The site on this bacterial HNH endonuclease asks a binder to handle charged and greasy chemistry side by side. Acidic side chains lie close to aliphatic ones and an arginine, on a surface made of strands, loops and helices. A nanobody has to cover the hydrophobic groups without leaving nearby charges buried and unpaired.

Target sequence: MAKFRPSAELRRALSEQANGRCEYCQCPEAFSPQIFSVEHVIPQSRGGSDDTQNLAFSCQGCNGFKSIRVDALDPATGKRTTLFHPRLHVWAEHFDWDENGQYIIGLTPIGRVTVALLRLNRDYVVNLRKLLVLAGEHPPT

Starting nanobody: QVQLQESGGGLVQAGGSLRLSCAVSGIIFALYRMYWYRQAPGKQRELVAIITPGGDTTYADSAKGRFTISRDNTKNTVYLQMDNLKPEDTAVYYCNAKRGNTQYWGQGTQVTVSS

Predicted complex (target, then binder):
């Protein structure tokens, strides 16, 4: 399988479009110990294209938990539901922050399955959000 | 002036039901996400339920299966139907309207569940 290698210009453009934040968990790259990458929303193993409409700026944690998956069962409705797609969906329509800016709340079936499957509230990210709130860097505006 | 006014609270025996209402004026109600929160004495305020403008609902674990949030955009009112009430549901219940960075709170209504 040919390896996809995005250009520096493409990575920069996607990062700028995402305001330097992971398009799933909203973690800022600038305060993360590892660089973020350009990832397929629909994986190549499932026929996903290399077109920019199938690419997202993602932290390594979210990419790892997502793996090759594109849907999951929504625990509230019992129905198989697509994961959040950064090129097709609007983040604020599917997610909100809790009162203290520490946890992501899934507002819709898409939001709930994505929070659960990508573990958007894993300890590392919640702890980082707590520190970023104190520093005035979170939540994103 | 924006007003959120909760009603329908009161004293009820365990196993009973109450329906809370929150009448909203001064905003375009249909555009706002609506929330119910509660706060028991000595505890932190906690989320109970959310309903989006599109009608999608989300519940805290403590509310799932017993509580139902709904809205009537023609009456600018959000509701919380609370069934099979338990003493631990005793709290002041608040409605909250949120759009972008703007939010408004009601004054709260007391719910007391006796055993």
């Amino acid at each position: 399988m040919a390896k996809f290698r995005p250009s520096a210009e493409l990575r920069r453009a996607l990062s700028e479009q995402a305001n330097g934040r992971c398009e799933y968990c909203q973690c800022p790259e600038a305060f993360s110990p590892q660089i973020f990458s350009v990832e397929h929303v629909i994986p190549q193993s499932r026929g996903g294209s290399d077109d920019t409409q199938n690419l997202a700026f993602s932290c390594q944690g979210c990419n790892g938990f997502k793996s090759i998956r594109v849907d999951a069962l929504d625990p509230a409705t019992g129905k198989r539901t697509t994961l959040f797609h950064p090129r097709l969906h609007v983040w604020a329509e599917h997610f909100d922050w809790d009162e203290n800016g520490q946890y992501i709340i899934g507002l819709t079936p898409i939001g709930r399955v994505t929070v659960a499957l990508l573990r958007l509230n894993r300890d590392y990210v919640v702890n980082l959000r707590k520190l970023l709130v104190l520093a005035g860097e979170h939540p994103p505006t | 002036q924006v007003q959120l006014q909760e009603s329908g609270g009161g004293l009820v025996q365990a196993g009973g039901s109450l329906r809370l209402s929150c009448a909203v004026s001064g905003i375009i109600f249909a555009l706002y996400r609506m929330y119910w929160y509660r706060q028991a004495p000595g505890k932190q305020r906690e989320l109970v339920a959310i309903i989006t403008p599109g009608g999608d609902t989300t519940y805290a674990d403590s509310a799932k299966g017993r509580f139902t949030i709904s809205r009537d955009n023609t009456k600018n009112t959000v509701y919380l139907q609370m069934d099979n009430l338990k003493p631990e549901d005793t709290a002041v219940y608040y409605c909250n309207a949120k759009r972008g960075n703007t939010q408004y709170w009601g004054q709260g209504t007391q719910v007391t569940v006796s055993s």

All structures here are models, and every statement about binding rests on computation, not experiment. Numbering is sequential along each chain, with no antibody scheme applied.

In the starting model, the nanobody's R33, Y35 and K98 converge on target D96, and its framework R45 pairs with target E99. CDR2 lies against target I105 to T108 and reaches R112. Each candidate changes the template, meaning the best design so far, and is compared with it.

## Candidate 1

R33→Y + K98→Y underperforms badly in silico. In the template, R33 (CDR1) and K98 (CDR3) both form salt bridges with target D96, and R33 also hydrogen-bonds to the target's A92 backbone and rests against L107. The variant has no reliable pose. Tyrosines cannot balance the carboxylate's charge, which probably explains the loss.

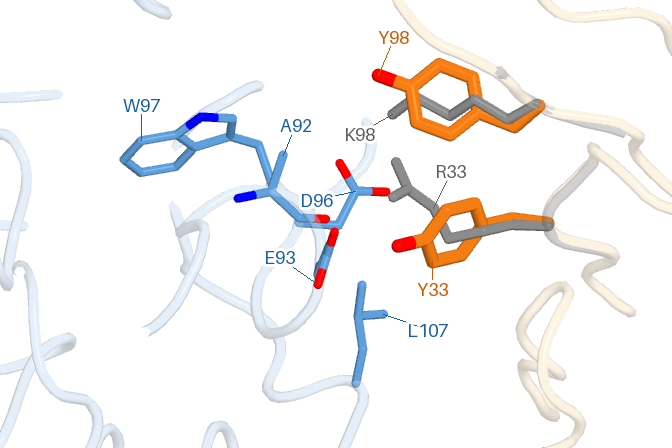
R33→Y + K98→Y overlaid on the template's pose near A92, D96 and L107, with old side chains gray, new ones orange and target residues blue. These views use one predicted model apiece and draw its polar contacts as dashes; a bond that most other predictions lack is treated as absent in the text.

## Candidate 2

R33→Y + T57→D is expected to be a much weaker binder, and the model cannot place it with confidence. K98 remains, but R33's charge is gone again. T57, in CDR2, hydrogen-bonds to target R112 through its backbone, so an aspartate there is not assured of a salt bridge.

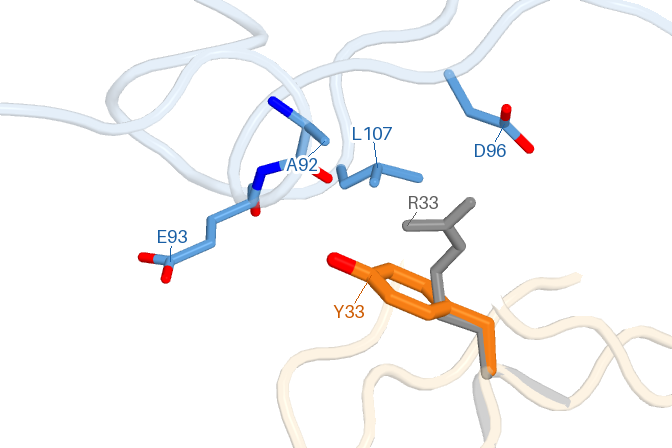
R33→Y overlaid on the template's pose, with target A92, E93, D96 and L107.

## Candidate 3

With I50→Y + D56→G, both in CDR2, the design underperforms heavily in silico. I50 sits against target I105 and L107, and D56 against T108. No dependable pose remains. Tyrosine may be too large for that hydrophobic contact, while glycine gives up a side chain and may loosen the loop.

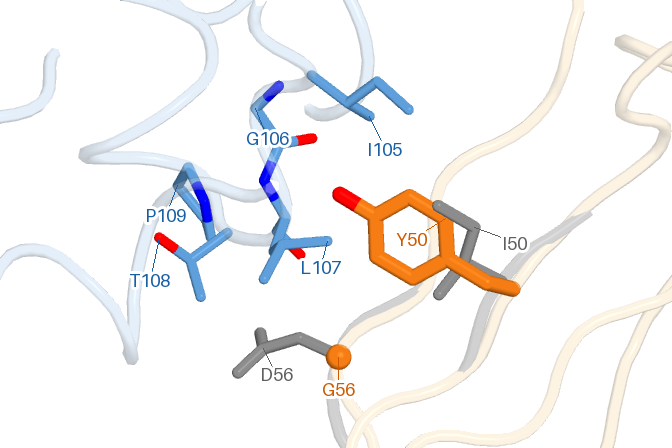
I50→Y + D56→G overlaid on the template's pose, along target I105 to P109.

## Candidate 4

R33→K + Y35→R is expected to bind far more weakly. The changes add positive charge to CDR1, where Y35 hydrogen-bonds to target D96, yet the placement becomes uncertain. Lysine may not reproduce arginine's reach to both D96 and the A92 backbone, and another cation could crowd a carboxylate that already has partners.

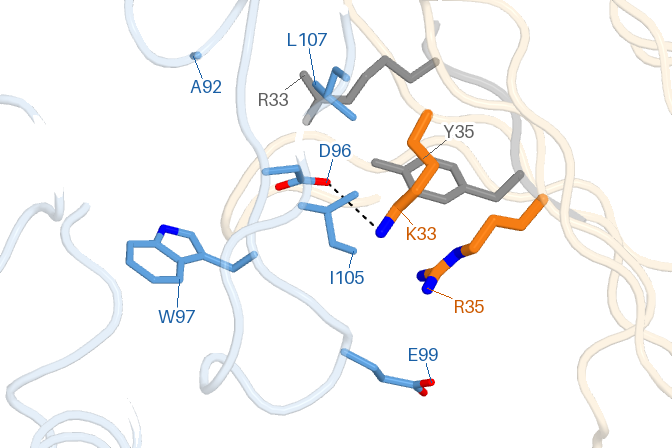
R33→K + Y35→R, with target A92, D96, W97 and L107.

## Candidate 5

P53→R + Q103→N performs about level with the template in silico. Neither P53 (CDR2) nor Q103 (CDR3) touches the target consistently. N103 stays out of contact, while R53 gains a salt bridge with target E93. An exposed ion pair may be worth little in competition with water. The starting design remains the template.

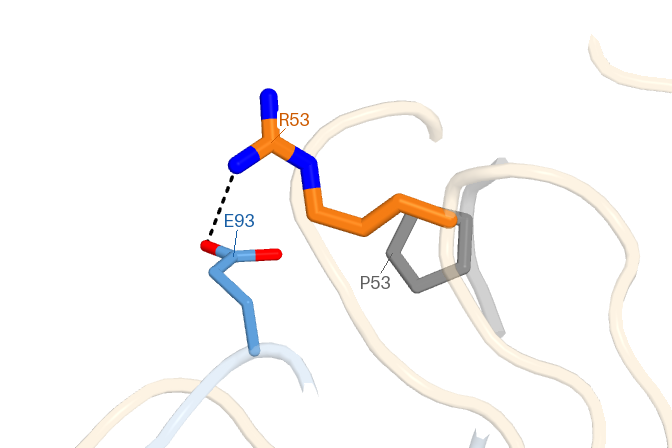
P53→R beside target E93.

## Candidate 6

T58→G + K98→R falls far below the template in silico and yields no trustworthy pose. T58, in CDR2, hydrogen-bonds to target R112 and to the backbone of G106 and L107. Glycine has no hydroxyl to offer these groups. Arginine keeps the charge facing target D96 but alters its shape, so either change could be responsible.

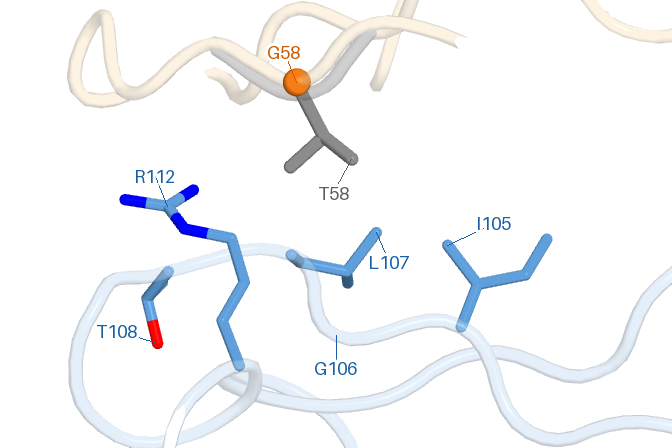
T58→G overlaid on the template's pose, near target G106, L107 and R112.

## Candidate 7

T52→S + K98→R is expected to be a far weaker binder. Both changes are conservative, and T52 in CDR2 only grazes target L107, yet the model finds no convincing placement. The contacts do not readily explain so large a drop. Possibly arginine's broad head fits poorly beside R33 at target D96.

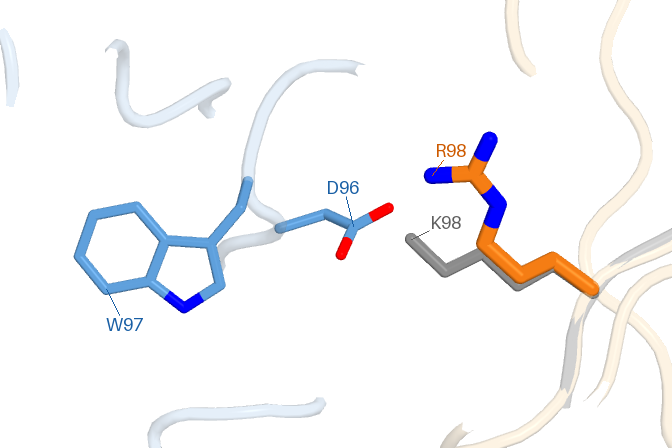
K98→R overlaid on the template's pose, with target D96 and W97.

## Candidate 8

In silico, Y35→N + K98→I underperforms by a wide margin. Both original residues engage target D96, and the variant's pose is unresolved. Isoleucine cannot form K98's salt bridge, and asparagine is much shorter than tyrosine, so the carboxylate is probably left poorly enclosed.

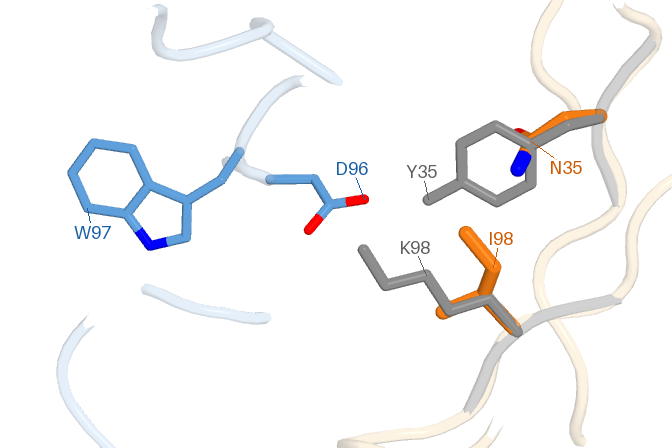
Y35→N + K98→I overlaid on the template's pose, with target D96 and W97.

## Candidate 9

R33→T + D56→N is expected to be a weaker binder, though the drop is smaller than in the earlier losses. Its pose is still uncertain. Threonine lacks R33's charge and reach toward target D96 and A92. Asparagine is close to D56 in shape and could plausibly still rest on target T108, making position 33 the likelier cause.

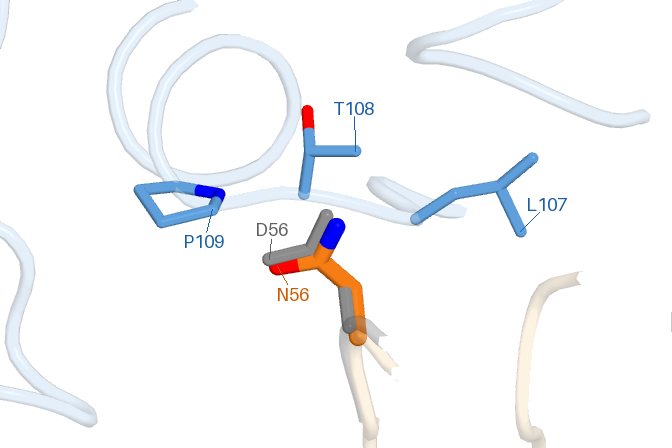
D56→N beside target L107, T108 and P109.

## Candidate 10

I50→F + T52→L underperforms severely in silico, with no settled pose. Both changes add hydrophobic bulk where CDR2 meets target L107. A greasy surface can suit such side chains only if there is room, and these may hold the two proteins apart.

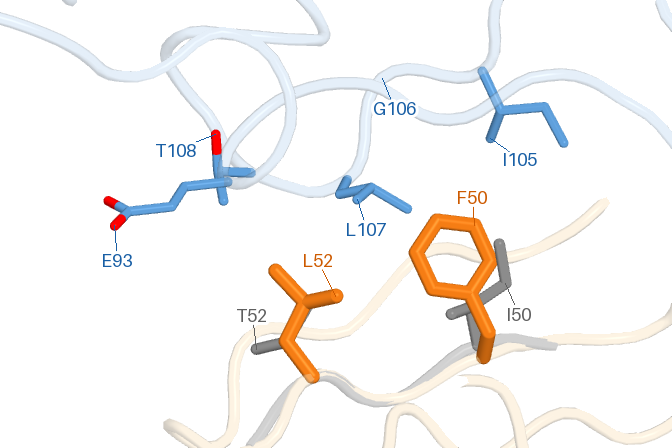
I50→F + T52→L overlaid on the template's pose, near target I105 and L107.

## Candidate 11

A much weaker binder is expected from R33→K + I50→R. The model gives it no credible position on the target. I50's contact with target I105 and L107 is nonpolar, a poor setting for a long, charged side chain, and lysine may again be an incomplete substitute for R33 at target D96.

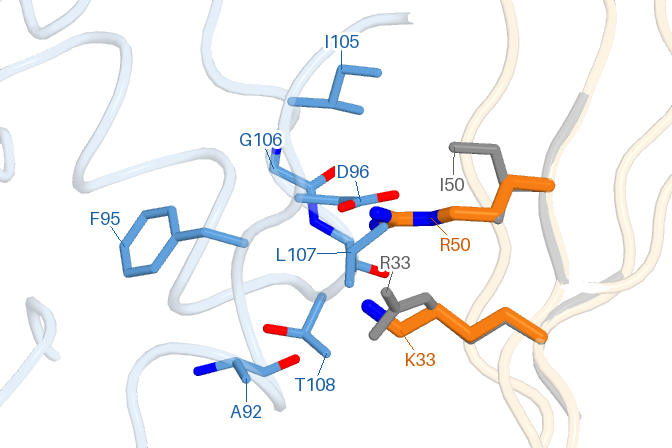
R33→K + I50→R overlaid on the template's pose, with target A92, D96, I105 and L107.

## Candidate 12

I50→F + T57→D strongly underperforms in silico. The residues facing target D96 are intact, but the pose is still unreliable. The ring may crowd target I105 and L107, or aspartate may disturb the backbone bond to target R112. Each change has appeared in another losing pair, so neither can be singled out.

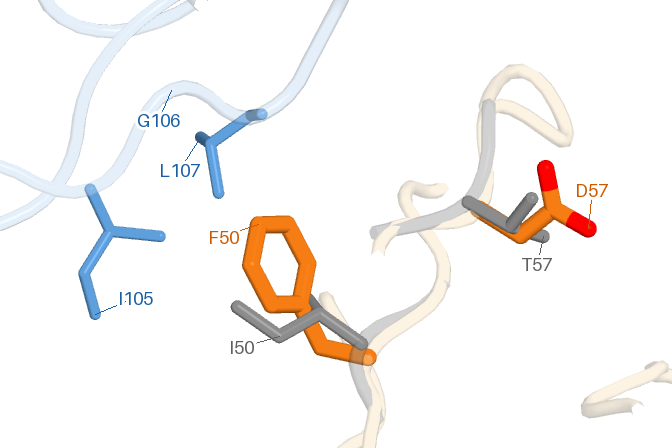
I50→F + T57→D overlaid on the template's pose, with target I105, G106 and L107.

## Candidate 13

L31→D + I50→V outperforms the template by a wide margin in silico. Position 31, in CDR1, has no lasting target contact before or after. V50 keeps the contact with target L107 but no longer packs against I105, which the nanobody's framework L47 now covers. Framework Y37 comes to rest on target E99. T58 loses its hydrogen bond to the target's L107 backbone and gains packing against R112.

The smaller valine may let the framework settle closer, although an indirect effect of D31 cannot be excluded. Both changes are carried forward in the new template.

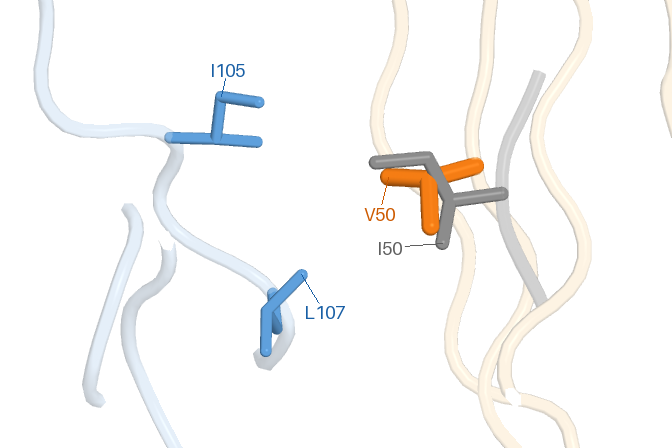
I50→V with target I105 and L107.

## Candidate 14

R33→V + Y35→R is expected to be much weaker than the new template. There, R33 still engages target D96, L107 and the A92 backbone, and Y35 still hydrogen-bonds to D96. The variant cannot be placed reliably. Moving the arginine along CDR1 preserves net charge but probably not the geometry of these contacts.

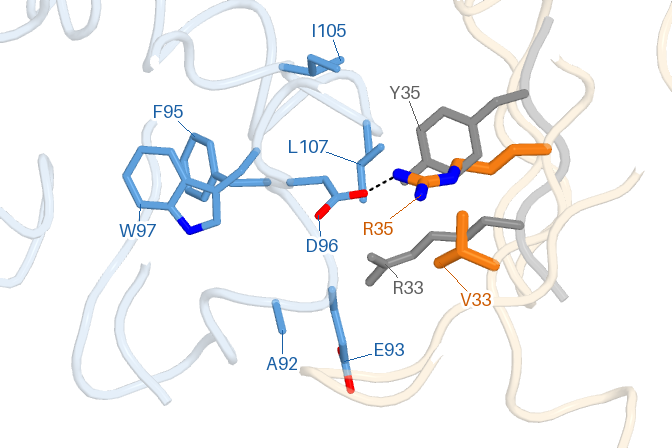
R33→V + Y35→R, with target A92, D96, I105 and L107.

## Candidate 15

R33→Y + K98→R underperforms sharply in silico and leaves the pose in doubt. In the template, K98 packs against target D96 as well as pairing with its charge. An arginine at 98 apparently cannot make up for losing R33's salt bridge and its bond to the target's A92 backbone, and may itself fit badly.

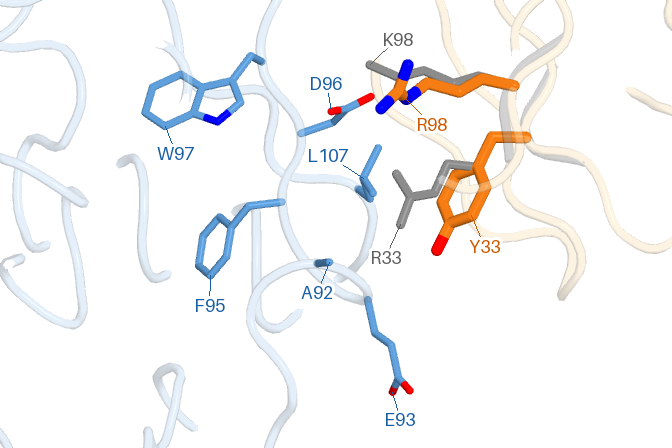
R33→Y + K98→R overlaid on the template's pose, with target A92, D96, W97 and L107.

## Candidate 16

For Y35→R + K98→R, the expectation is far weaker binding. R33 is retained, so arginines replace both of its fellow partners of target D96, and no well-defined pose emerges. Crowding and repulsion among the guanidinium groups are plausible causes.

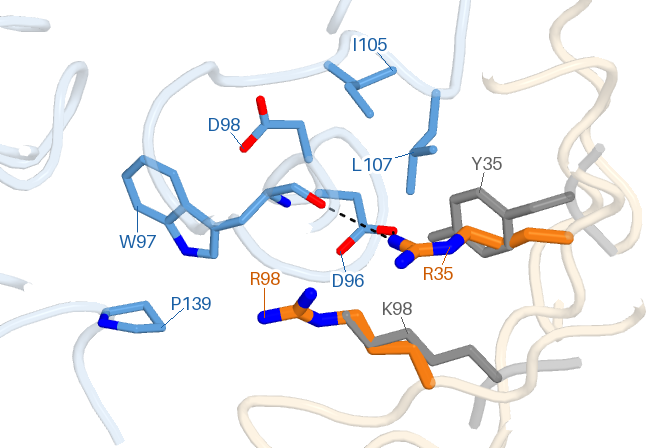
Y35→R + K98→R, with target D96, W97 and D98.

## Candidate 17

R33→E + D56→V lands far behind the template in silico, again without a dependable pose. Glutamate puts a negative charge where R33 paired with target D96, likely turning attraction into repulsion. Any effect of valine on the contact with target T108 cannot be separated from that.

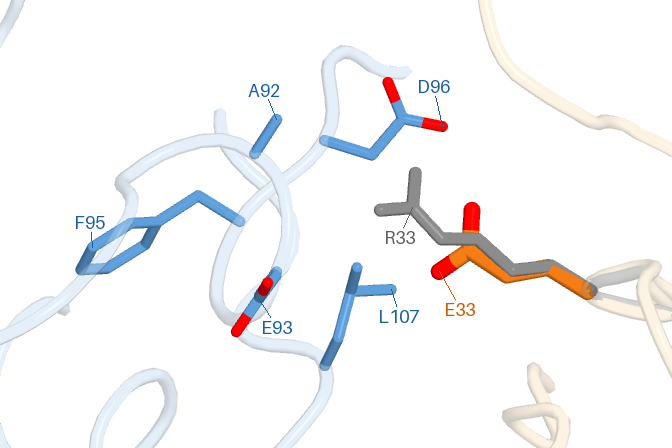
R33→E overlaid on the template's pose, with target A92, E93, D96 and L107.

## Candidate 18

Y35→F + T57→S is expected to be a stronger binder. F35 gives up the hydrogen bond to target D96 and only brushes D96 and I105. S57 keeps the backbone hydrogen bond to target R112. The tyrosine hydroxyl thus seems dispensable while R33 and K98 serve the carboxylate, and the ring may matter more. The contacts do not show why the pair helps, or which change does more. Both are kept.

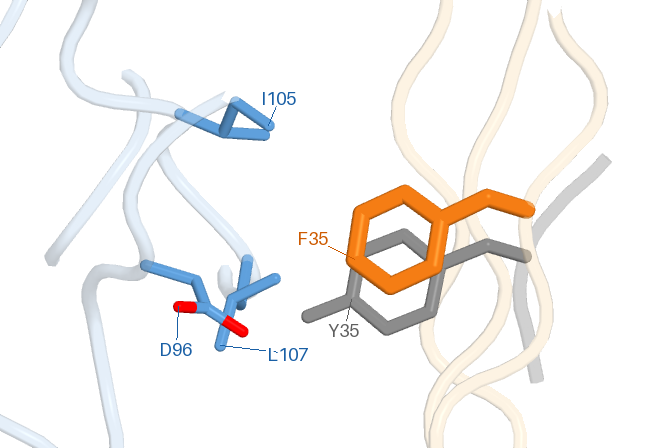
Y35→F with target D96, I105 and L107.

## The resulting design

Candidate 18 is the best design overall. It carries L31→D + Y35→F + I50→V + T57→S, has a confidently modelled interface, and is expected to be a much stronger binder than the starting nanobody.

Final sequence: QVQLQESGGGLVQAGGSLRLSCAVSGIIFADYRMFWYRQAPGKQRELVAVITPGGDSTYADSAKGRFTISRDNTKNTVYLQMDNLKPEDTAVYYCNAKRGNTQYWGQGTQVTVSS

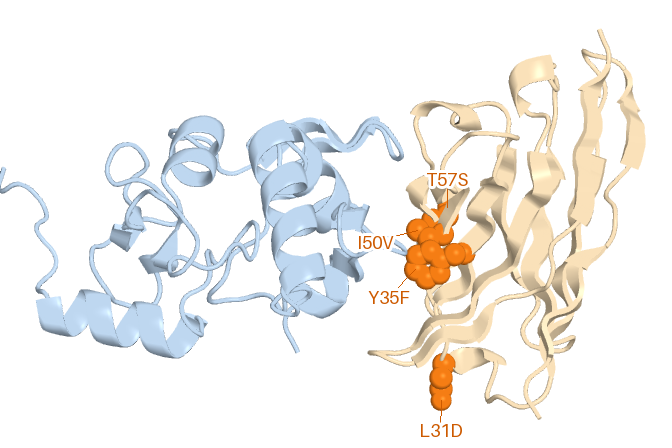
The final complex, with the target pale blue, the nanobody pale orange and side chains that differ from the start shown as orange spheres.

## What this target wants

The predictions favor a precise arrangement of positive charge at target D96: arginine at nanobody position 33 and lysine at 98. Every candidate that alters either one underperforms, even with like-for-like charge, though each also carries another change. Beside them, position 35 does best with phenylalanine, while pairs containing arginine or asparagine there fare poorly.

At target I105 and L107, the models favor modest aliphatic packing, with V50 and T52 on L107 and L47 on I105. Aromatic or charged side chains at position 50 appear only in losing candidates.

The rest of CDR2 holds the neighboring loop and helix. D56 rests on target T108, the backbone of a small polar residue at 57 bonds to R112, and T58 hydrogen-bonds to both R112 and the G106 backbone. The nanobody's framework surrounds target E99, with R45 supplying a salt bridge, Y37 a bond to the backbone, and Y37 and W105 packing. These framework positions are not varied, so their importance is inferred from the model alone.

Overall, the predictions favor keeping these contacts and trimming side chains slightly. They argue against adding bulk near target L107, and against removing, moving or multiplying the positive charges around D96.